Designing an antibody against a muconolactone isomerase domain-containing protein

An asparagine at the end of a helix offered hydrogen bonds through both its side chain and its backbone, with leucines on one side and a charged loop and strand on the other. This site belonged to a muconolactone isomerase domain-containing protein from Chloroflexota. Every structure and effect below was computed, and none was confirmed by experiment.

Target sequence: MLFYIKGELREQESLPVEKWLGMVASTWQLIKQLENNGKVLAGGAMIGQRAGCVIVDVDSNEELSDLLTRLPVAGYMNWEVVPLIPADTALESAKWALQQLSLAGTR

Starting antibody Fv: VH: QVQLVQSGAEVKKPGASVKVSCKASGYTFTDYLIHWVRQAPGQGLEWMGNIDAGPGFTNYAEKFKNRVTMTRDTSISTAYMELSRLRSDDTAVYYCARQDGDTGLDYWGQGTLVTVSS VL: DIVMTQSPLSLPVTPGEPASISCRSSQNLLRSSGRNPLEWYLQKPGQSPQLLIYKVSNRASGVPDRFSGSGSGTDFTLKISRVEAEDVGVYYCFQSLGRYRTFGQGTKVEIK

The predicted pose of the binder on its target:
């Protein structure tokens, strides 16, 4: 199951810089380990923002939830979680939709 | 002094299950992945799956996903592989191996022979 | 599954001569990040496998510099510049792209 995940530090959060940097470092360490195991397909820190994003491949919503809650930054972030379908699936869906529009025009 | 020590050889009948252990020492067990790889007599290496020893996340090869369970006990630094509904073609040496980051499978257990015969 | 295909499957060698083993993947292993998750393992007779090469071309700790890896995309090569008697065994390529891994069939290197 594919997901786009963005985490962004909440605007009202005020953290000592050392604590924040420590949590960020630990978070990217965990993300690198998940990347080494293929659970994270790609990701990075968002330039100019206290935010990051990843594409993940997990077995279930429960695994996704566990993965996110283990991140040291989890409690301080606004999360955006977007389910994805593979490109081949998206292509077939678009072809099907075009066919339905054509059929509706002839009926 | 990283070491992976596996449980002893086992003889099983078709339809049974086997649980192989892999005890780690000389490193922080929860920071690494443990992979399971088997080798049938006279055959090549076959990857079965892995477990992240920290959170316990698993990946299973499609061939085994309905018969294999990989677990770990962090209190004794030990990984486990259980294969159910054994068949004669499951006769193999079963290895555990550690993955260190992106550097591959750097340390391997000694192997555990599992023989499945009627 | 990504299929890894090795050639040759049997490689008789004369000590002191070079040897070369090919590995081809059914999918491109190169990521846009520049990752090349391709490894080589040696299993000597009666032993557990040992890591030789990771990320295509990096020698693992304690591996002699007569071993070198190269390639990209779908085509990879392990070279032994000068084969020694201790190099006999079965060589496997291994891909670690994504969640799932696969070994090649193995190449048996033996003294002729």
């Amino acid at each position: 199951m594919l997901f786009y995940i963005k985490g962004e530090l909440r605007e009202q959060e005020s953290l000592p810089v050392e604590k924040w940097l420590g949590m960020v470092a630990s978070t990217w360490q965990l993300i690198k380990q998940l990347e080494n195991n293929g659970k994270v397909l790609a990701g990075g820190a968002m330039i100019g923002q206290r935010a990051g994003c990843v594409i993940v491949d997990v077995d279930s919503n429960e695994e996704l939830s566990d993965l996110l809650t283990r991140l040291p930054v989890a409690g301080y972030m606004n999360w955006e979680v977007v389910p994805l379908i593979p490109a081949d699936t998206a292509l077939e869906s678009a072809k099907w939709a075009l066919q339905q529009l054509s059929l509706a025009g002839t009926r | 002094q990283v070491q992976l020590v596996q449980s002893g050889a086992e003889v099983k009948k078709p339809g049974a299950s086997v649980k192989v252990s892999c005890k780690a020492s000389g490193y922080t067990f929860t920071d690494y992945l443990i992979h399971w790889v088997r080798q049938a007599p006279g055959q090549g290496l076959e990857w079965m799956g892995n477990i992240d020893a920290g959170p316990g996340f698993t990946n299973y090869a499609e061939k085994f996903k309905n018969r294999v369970t990989m677990t770990r006990d962090t209190s004794i630094s030990t990984a486990y592989m259980e294969l159910s509904r054994l068949r004669s073609d499951d006769t193999a040496v079963y290895y555990c191996a550690r993955q260190d980051g992106d550097t591959g499978l750097d340390y391997w257990g000694q192997g555990t022979l599992v023989t499945v015969s009627s | 599954d990504i299929v890894m295909t090795q050639s040759p499957l049997s490689l008789p060698v004369t000590p002191g001569e070079p040897a070369s083993i090919s590995c081809r993947s059914s999918q491109n292993l190169l990521r846009s990040s520049g990752r090349n998750p391709l490894e080589w393992y040696l299993q000597k007779p009666g032993q557990s496998p040992q890591l030789l090469i990771y990320k295509v071309s990096n020698r693992a700790s304690g591996v002699p510099d007569r071993f070198s890896g190269s390639g990209s995309g779908t085509d990879f090569t392990l070279k032994i510049s000068r084969v020694e008697a201790e190099d006999v065994g079965v060589y496997y390529c291994f891909q670690s792209l994504g969640r799932y891994r696969t070994f090649g069939q193995g190449t048996k290197v033996e003294i002729k």

HC and LC mark the antibody's heavy and light chains, each numbered sequentially. Every step began from the best design so far.

1. With HC P55F, the binder was predicted to bind about as strongly as the starting design. In CDR-H2, proline had rested against target Arg70. Phenylalanine also reached target Leu30 and Leu34, and its backbone hydrogen-bonded to Arg70. These contacts did not explain the lack of gain, and proline stayed.

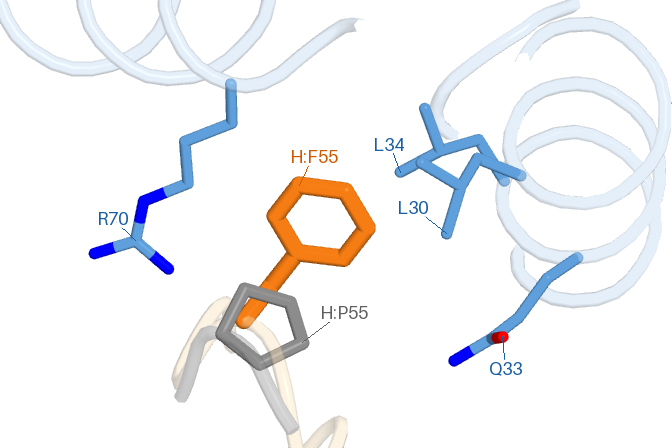
HC P55F near target Leu30, Leu34 and Arg70, with the old side chain gray, the new one orange and target residues blue. These views use one predicted model apiece and draw its polar contacts as dashes; the text follows the consensus of the predictions, so the two can differ.

2. After LC G98A + LC R99I, the modelled hold on the target was far looser. In CDR-L3, Gly98 had grazed target Asn37 and Gly38, while Arg99 lay against Gly38 and Lys39 and formed salt bridges with Asp57 and Asp59. The variant could not be placed reliably. Lost charge pairing was a plausible cause, but the replacements could not be judged separately. Both were dropped.

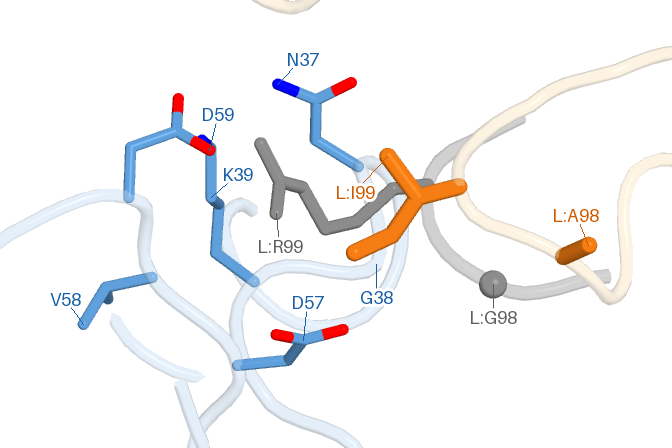
LC G98A + LC R99I laid onto the earlier pose, near target Gly38, Asp57 and Asp59.

3. The HC F57V variant lost much of its predicted strength. The CDR-H2 phenylalanine had lain against target Leu34, Glu63, Asp66, Leu67 and Arg70. With valine no dependable binding arrangement emerged, probably because it was too short to span these helices. The ring stayed.

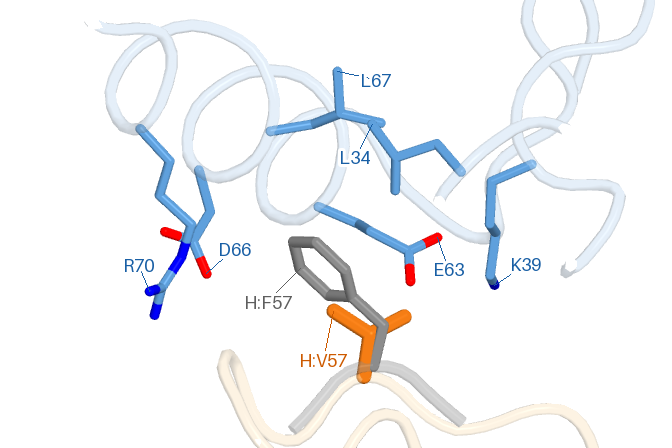
HC F57V laid onto the earlier pose, near target Leu34, Leu67 and Arg70.

4. LC R99S gave a binder expected to bind far more weakly, with no settled position on the target. Serine had neither the reach nor the charge to pair with target Asp57 and Asp59. This isolated replacement suggested that the salt bridges outweighed any repulsion from target Lys39, and arginine was retained.

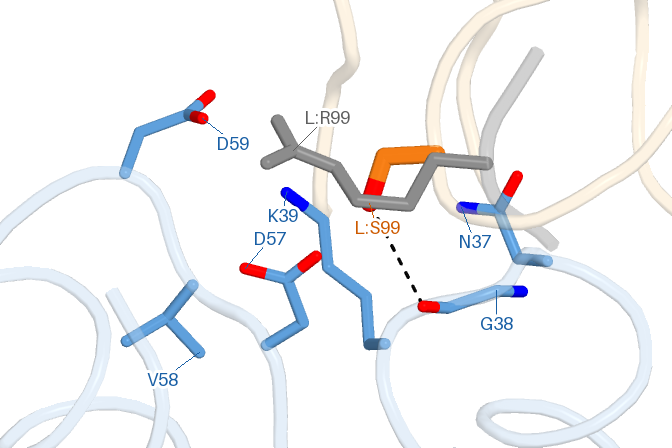
LC R99S near target Lys39, Asp57 and Asp59.

5. After HC L33A + HC P55M, the predicted hold was about as tight as before. In CDR-H1, Leu33 had packed against target Asn37, whereas alanine made no lasting contact. Methionine traded proline's packing on target Arg70 for Leu30 and Leu34, adding a backbone hydrogen bond to Arg70. A loss and a gain may have cancelled, and the pair was set aside.

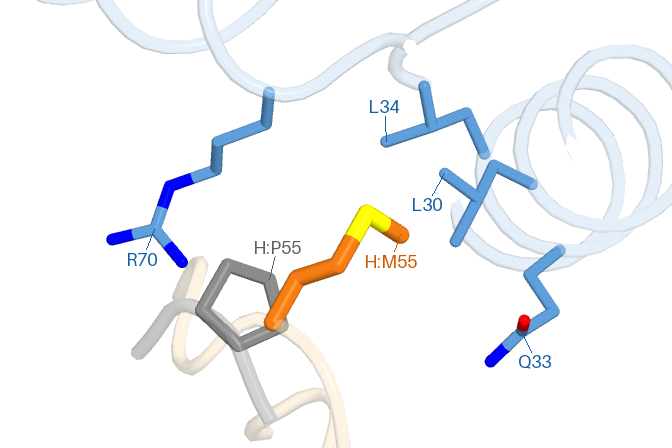
HC P55M near target Leu30, Leu34 and Arg70.

6. The computed interaction of the LC R99Y variant weakened sharply, and its placement was uncertain. Tyrosine was large and could donate a hydrogen bond, but it lacked a positive charge for target Asp57 and Asp59. Size apparently could not substitute, so arginine stayed.

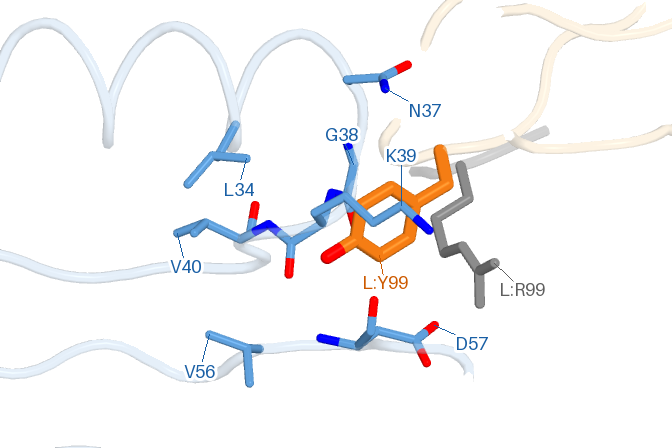
LC R99Y laid onto the earlier pose, near target Gly38, Lys39 and Asp57.

7. With HC P55M alone, the binder was predicted to bind more strongly and became the best design so far. Methionine kept proline's contact with target Arg70, added Leu30, Gln33 and Leu34, and hydrogen-bonded to Arg70 through its backbone. Its flexible, nonpolar chain may have fitted the leucines better than a rigid phenylalanine ring. The result also implied that HC L33A had offset this gain in step 5.

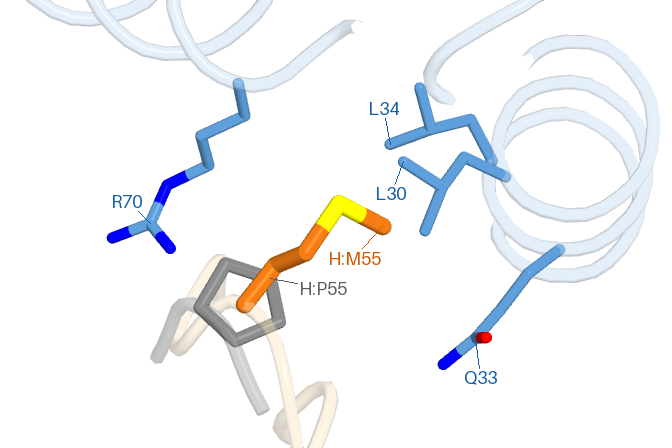
HC P55M near target Leu30, Gln33, Leu34 and Arg70.

8. After HC M55V, the modelled hold was looser than that of the best design so far. Valine only brushed target Leu30 and Arg70, giving up methionine's packing and backbone hydrogen bond, and HC Phe57 lost touch with target Glu63. The position seemed to need reach as well as hydrophobicity, so methionine remained.

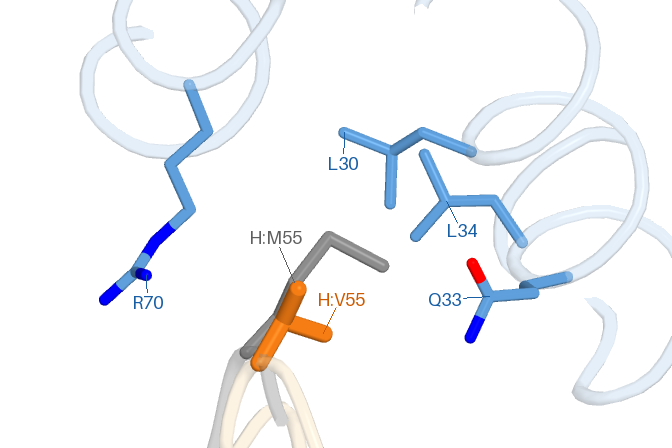
HC M55V near target Leu30, Leu34 and Arg70.

9. The HC L33I variant gained predicted strength and was carried forward. Leucine had packed against target Asn37, and isoleucine reached Asn36 as well. Branching nearer the backbone probably fitted the same bulk more closely around the helix end, where alanine had been too small.

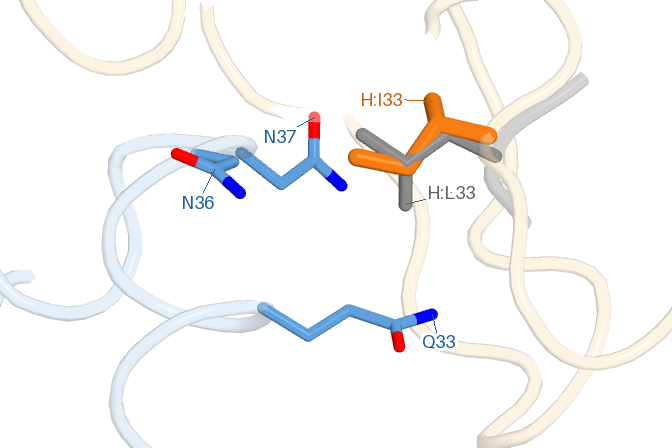
HC L33I near target Asn36 and Asn37.

10. HC D52S gave a binder expected to bind more weakly. The CDR-H2 aspartate had touched and hydrogen-bonded to target Gln33, but serine kept only the packing. Gln33 instead bonded to the backbone of HC Thr30, Ala53 and Gly54 and lost contact with HC Met55, while HC Asn50 and Asn59 lost bonds to the side chain of target Asn37. The smaller residue apparently allowed an unfavorable rearrangement, and it was discarded.

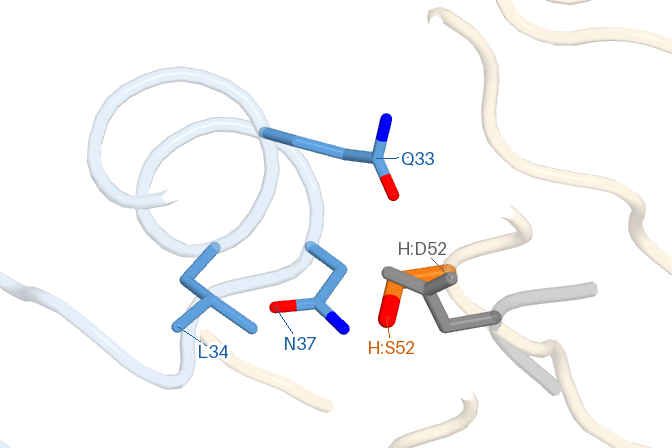
HC D52S near target Gln33, Leu34 and Asn37.

11. After LC R99Y, now on the design carrying HC Ile33 and Met55, the predicted hold was far looser. Arginine had still bridged to target Asp57 and Asp59, and the tyrosine variant again found no reliable placement. The heavy-chain gains evidently could not compensate, so arginine stayed.

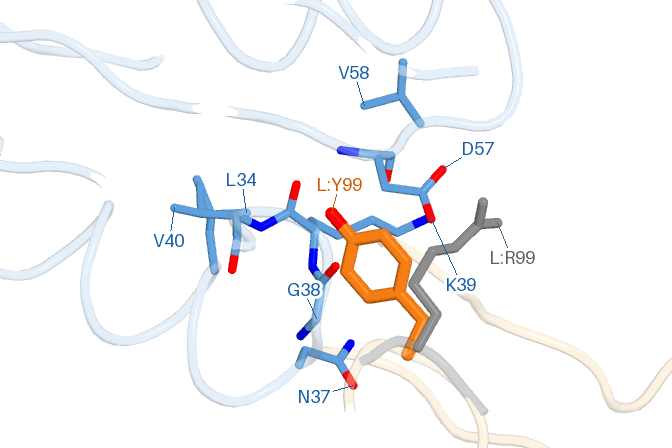
LC R99Y laid onto the earlier pose, near target Gly38, Lys39 and Asp57.

12. The LC P37A variant kept about the same computed strength. Neither residue at this CDR-L1 position touched the target consistently, although HC Met55 lost its packing against target Arg70. The replacement was not adopted.

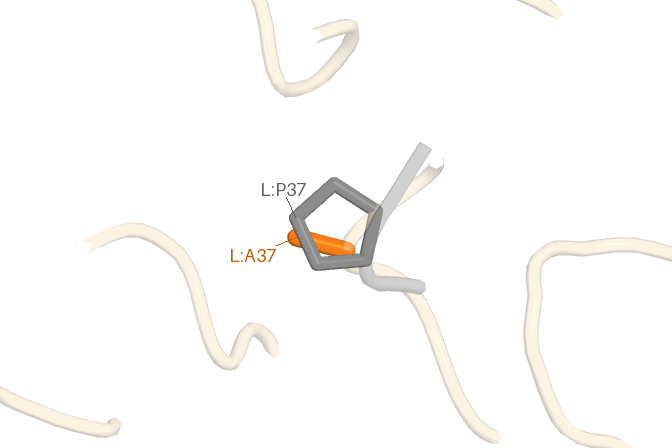
LC P37A, with no target residue close enough to be drawn.

13. With LC R99D + LC R101S, the binder was predicted to bind far more weakly and could not be positioned with confidence. Aspartate would have brought a negative charge toward target Asp57 and Asp59, while serine removed the CDR-L3 arginine that hydrogen-bonded to the backbone of target Asn36. Other replacements of LC Arg99 had been as damaging alone, so the value of LC Arg101 remained unknown. Both arginines were kept.

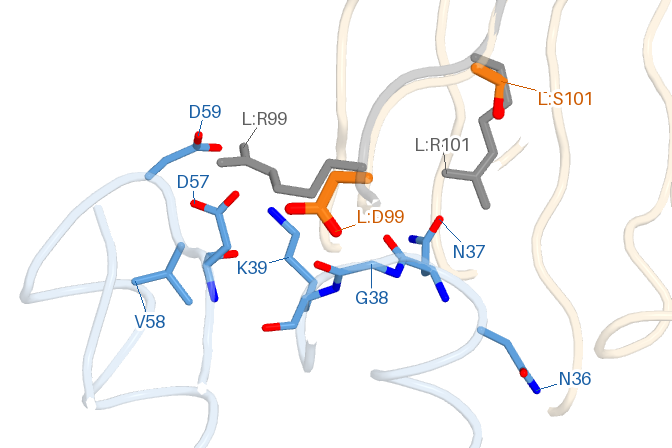
LC R99D + LC R101S laid onto the earlier pose, near target Asn36, Asp57 and Asp59.

14. After HC G101T, the modelled hold loosened. Glycine and threonine both merely skimmed target Asn36, so the contacts offered no explanation. CDR-H3 may have needed glycine's backbone freedom, and glycine stayed.

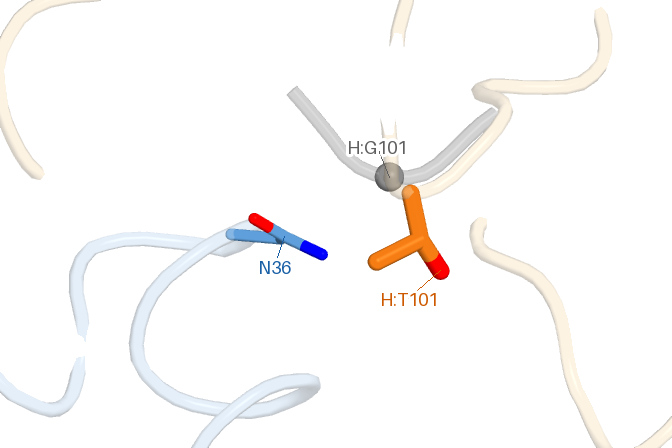
HC G101T near target Asn36.

15. The HC N59D variant lost much of its predicted strength, leaving no trustworthy binding arrangement. The CDR-H2 asparagine had hydrogen-bonded to target Lys39 and to both the backbone and side chain of Asn37. Aspartate had a similar shape but could not donate a hydrogen bond from its side chain, which probably outweighed any attraction to the lysine. Asparagine was retained.

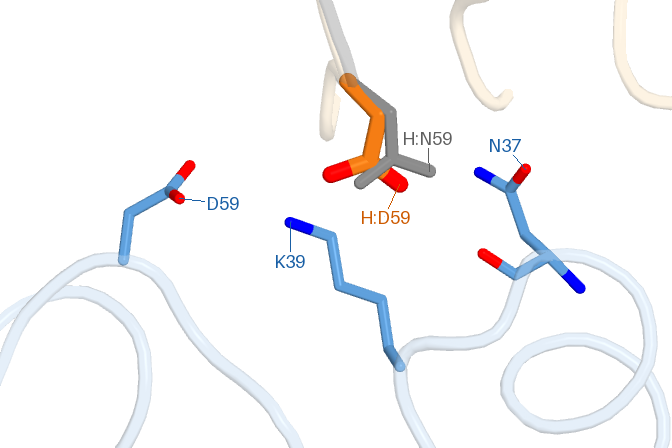
HC N59D laid onto the earlier pose, near target Asn37, Lys39 and Asp59.

16. HC D52I + HC F57Y gave a binder expected to bind more strongly, which became the best design so far. Isoleucine gave up aspartate's hydrogen bond to target Gln33 but packed against Gln33, Leu34 and Asn37. Tyrosine kept the ring on target Leu34, Glu63 and Leu67, exchanged Arg70 for Lys39, and hydrogen-bonded to Asp66 and the Leu67 backbone.

   Elsewhere, the HC Thr30 backbone bonded to target Gln33, HC Asn50 lost its bond to target Asn37, HC Met55 packed less widely, and HC Arg72 came near the like-charged target Arg70. Fuller nonpolar packing and the new hydroxyl were both plausible contributors, but neither replacement was tested alone.

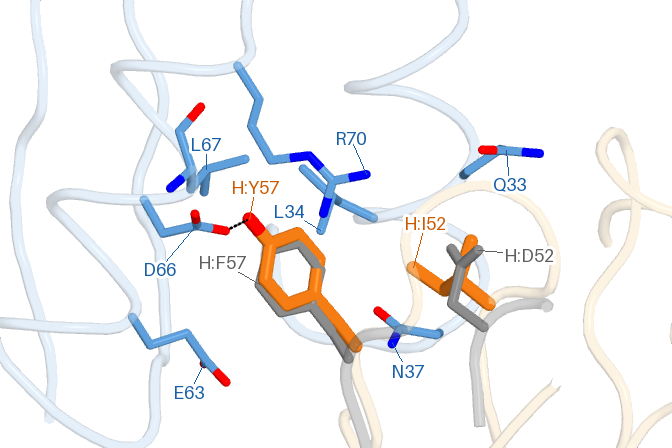
HC D52I + HC F57Y near target Gln33, Leu34, Asn37, Asp66 and Leu67.

17. After HC D100L + LC S32F, the predicted hold was about as tight as that of the best design so far. Neither aspartate nor leucine at the CDR-H3 position engaged the target steadily. In CDR-L1, phenylalanine reached target Ala42, where serine had made no lasting contact. The pair was not kept.

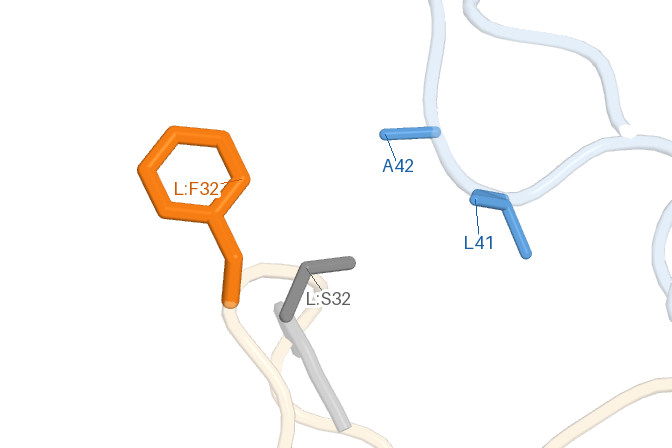
LC S32F near target Leu41 and Ala42.

18. The LC S32F variant also left the computed strength about level. Unlike serine, the ring lay against target Leu41 and Ala42, but this packing at the edge of the site apparently added little. Serine stayed.

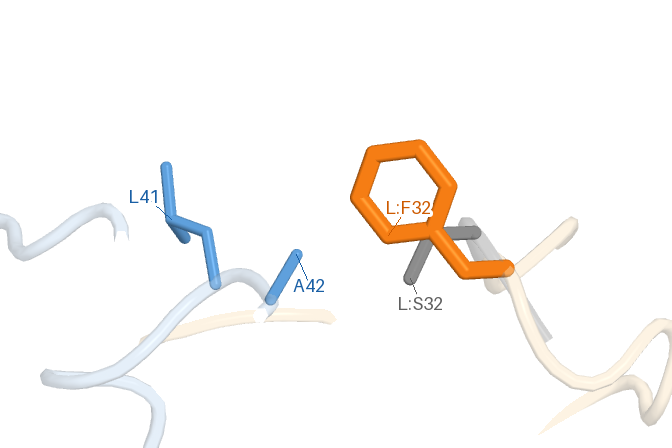
LC S32F on its own, near target Leu41 and Ala42.

The best design overall came from step 16 and carried HC L33I + HC D52I + HC P55M + HC F57Y. It was predicted to bind far more strongly than the start, with moderate confidence in the modelled interface.

Final sequence: VH: QVQLVQSGAEVKKPGASVKVSCKASGYTFTDYIIHWVRQAPGQGLEWMGNIIAGMGYTNYAEKFKNRVTMTRDTSISTAYMELSRLRSDDTAVYYCARQDGDTGLDYWGQGTLVTVSS VL: DIVMTQSPLSLPVTPGEPASISCRSSQNLLRSSGRNPLEWYLQKPGQSPQLLIYKVSNRASGVPDRFSGSGSGTDFTLKISRVEAEDVGVYYCFQSLGRYRTFGQGTKVEIK

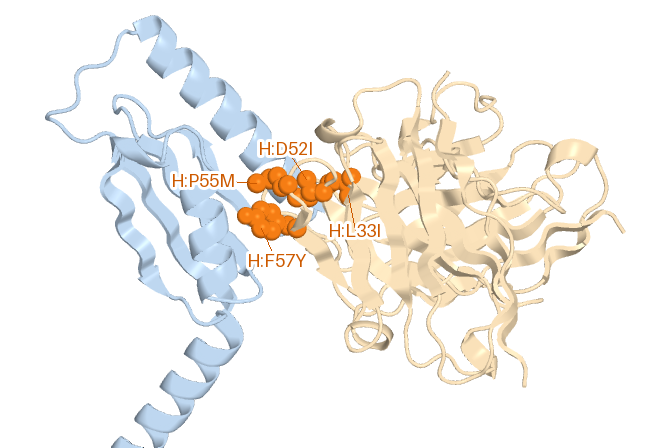
The final complex, with the target pale blue, the binder pale orange and side chains that differ from the start as orange spheres.

The predictions favored a binder that combined charge pairing, hydrogen bonds and fitted packing. They called for arginine at LC 99 facing target Asp57 and Asp59, asparagine at HC 59 bonding to target Asn37, and an aromatic ring at HC 57 across target Leu34 and Leu67. They preferred flexible methionine at HC 55 against target Leu30 and Leu34, and isoleucine at HC 33 against target Asn36 and Asn37. Isoleucine at HC 52 and tyrosine at HC 57 were supported only as a pair.

The same predictions argued against removing the charge at LC 99, putting aspartate at HC 59, shrinking the side chains at HC 33, 52, 55 or 57, or replacing HC Gly101 with threonine. Extra packing against target Leu41 and Ala42 brought no clear benefit.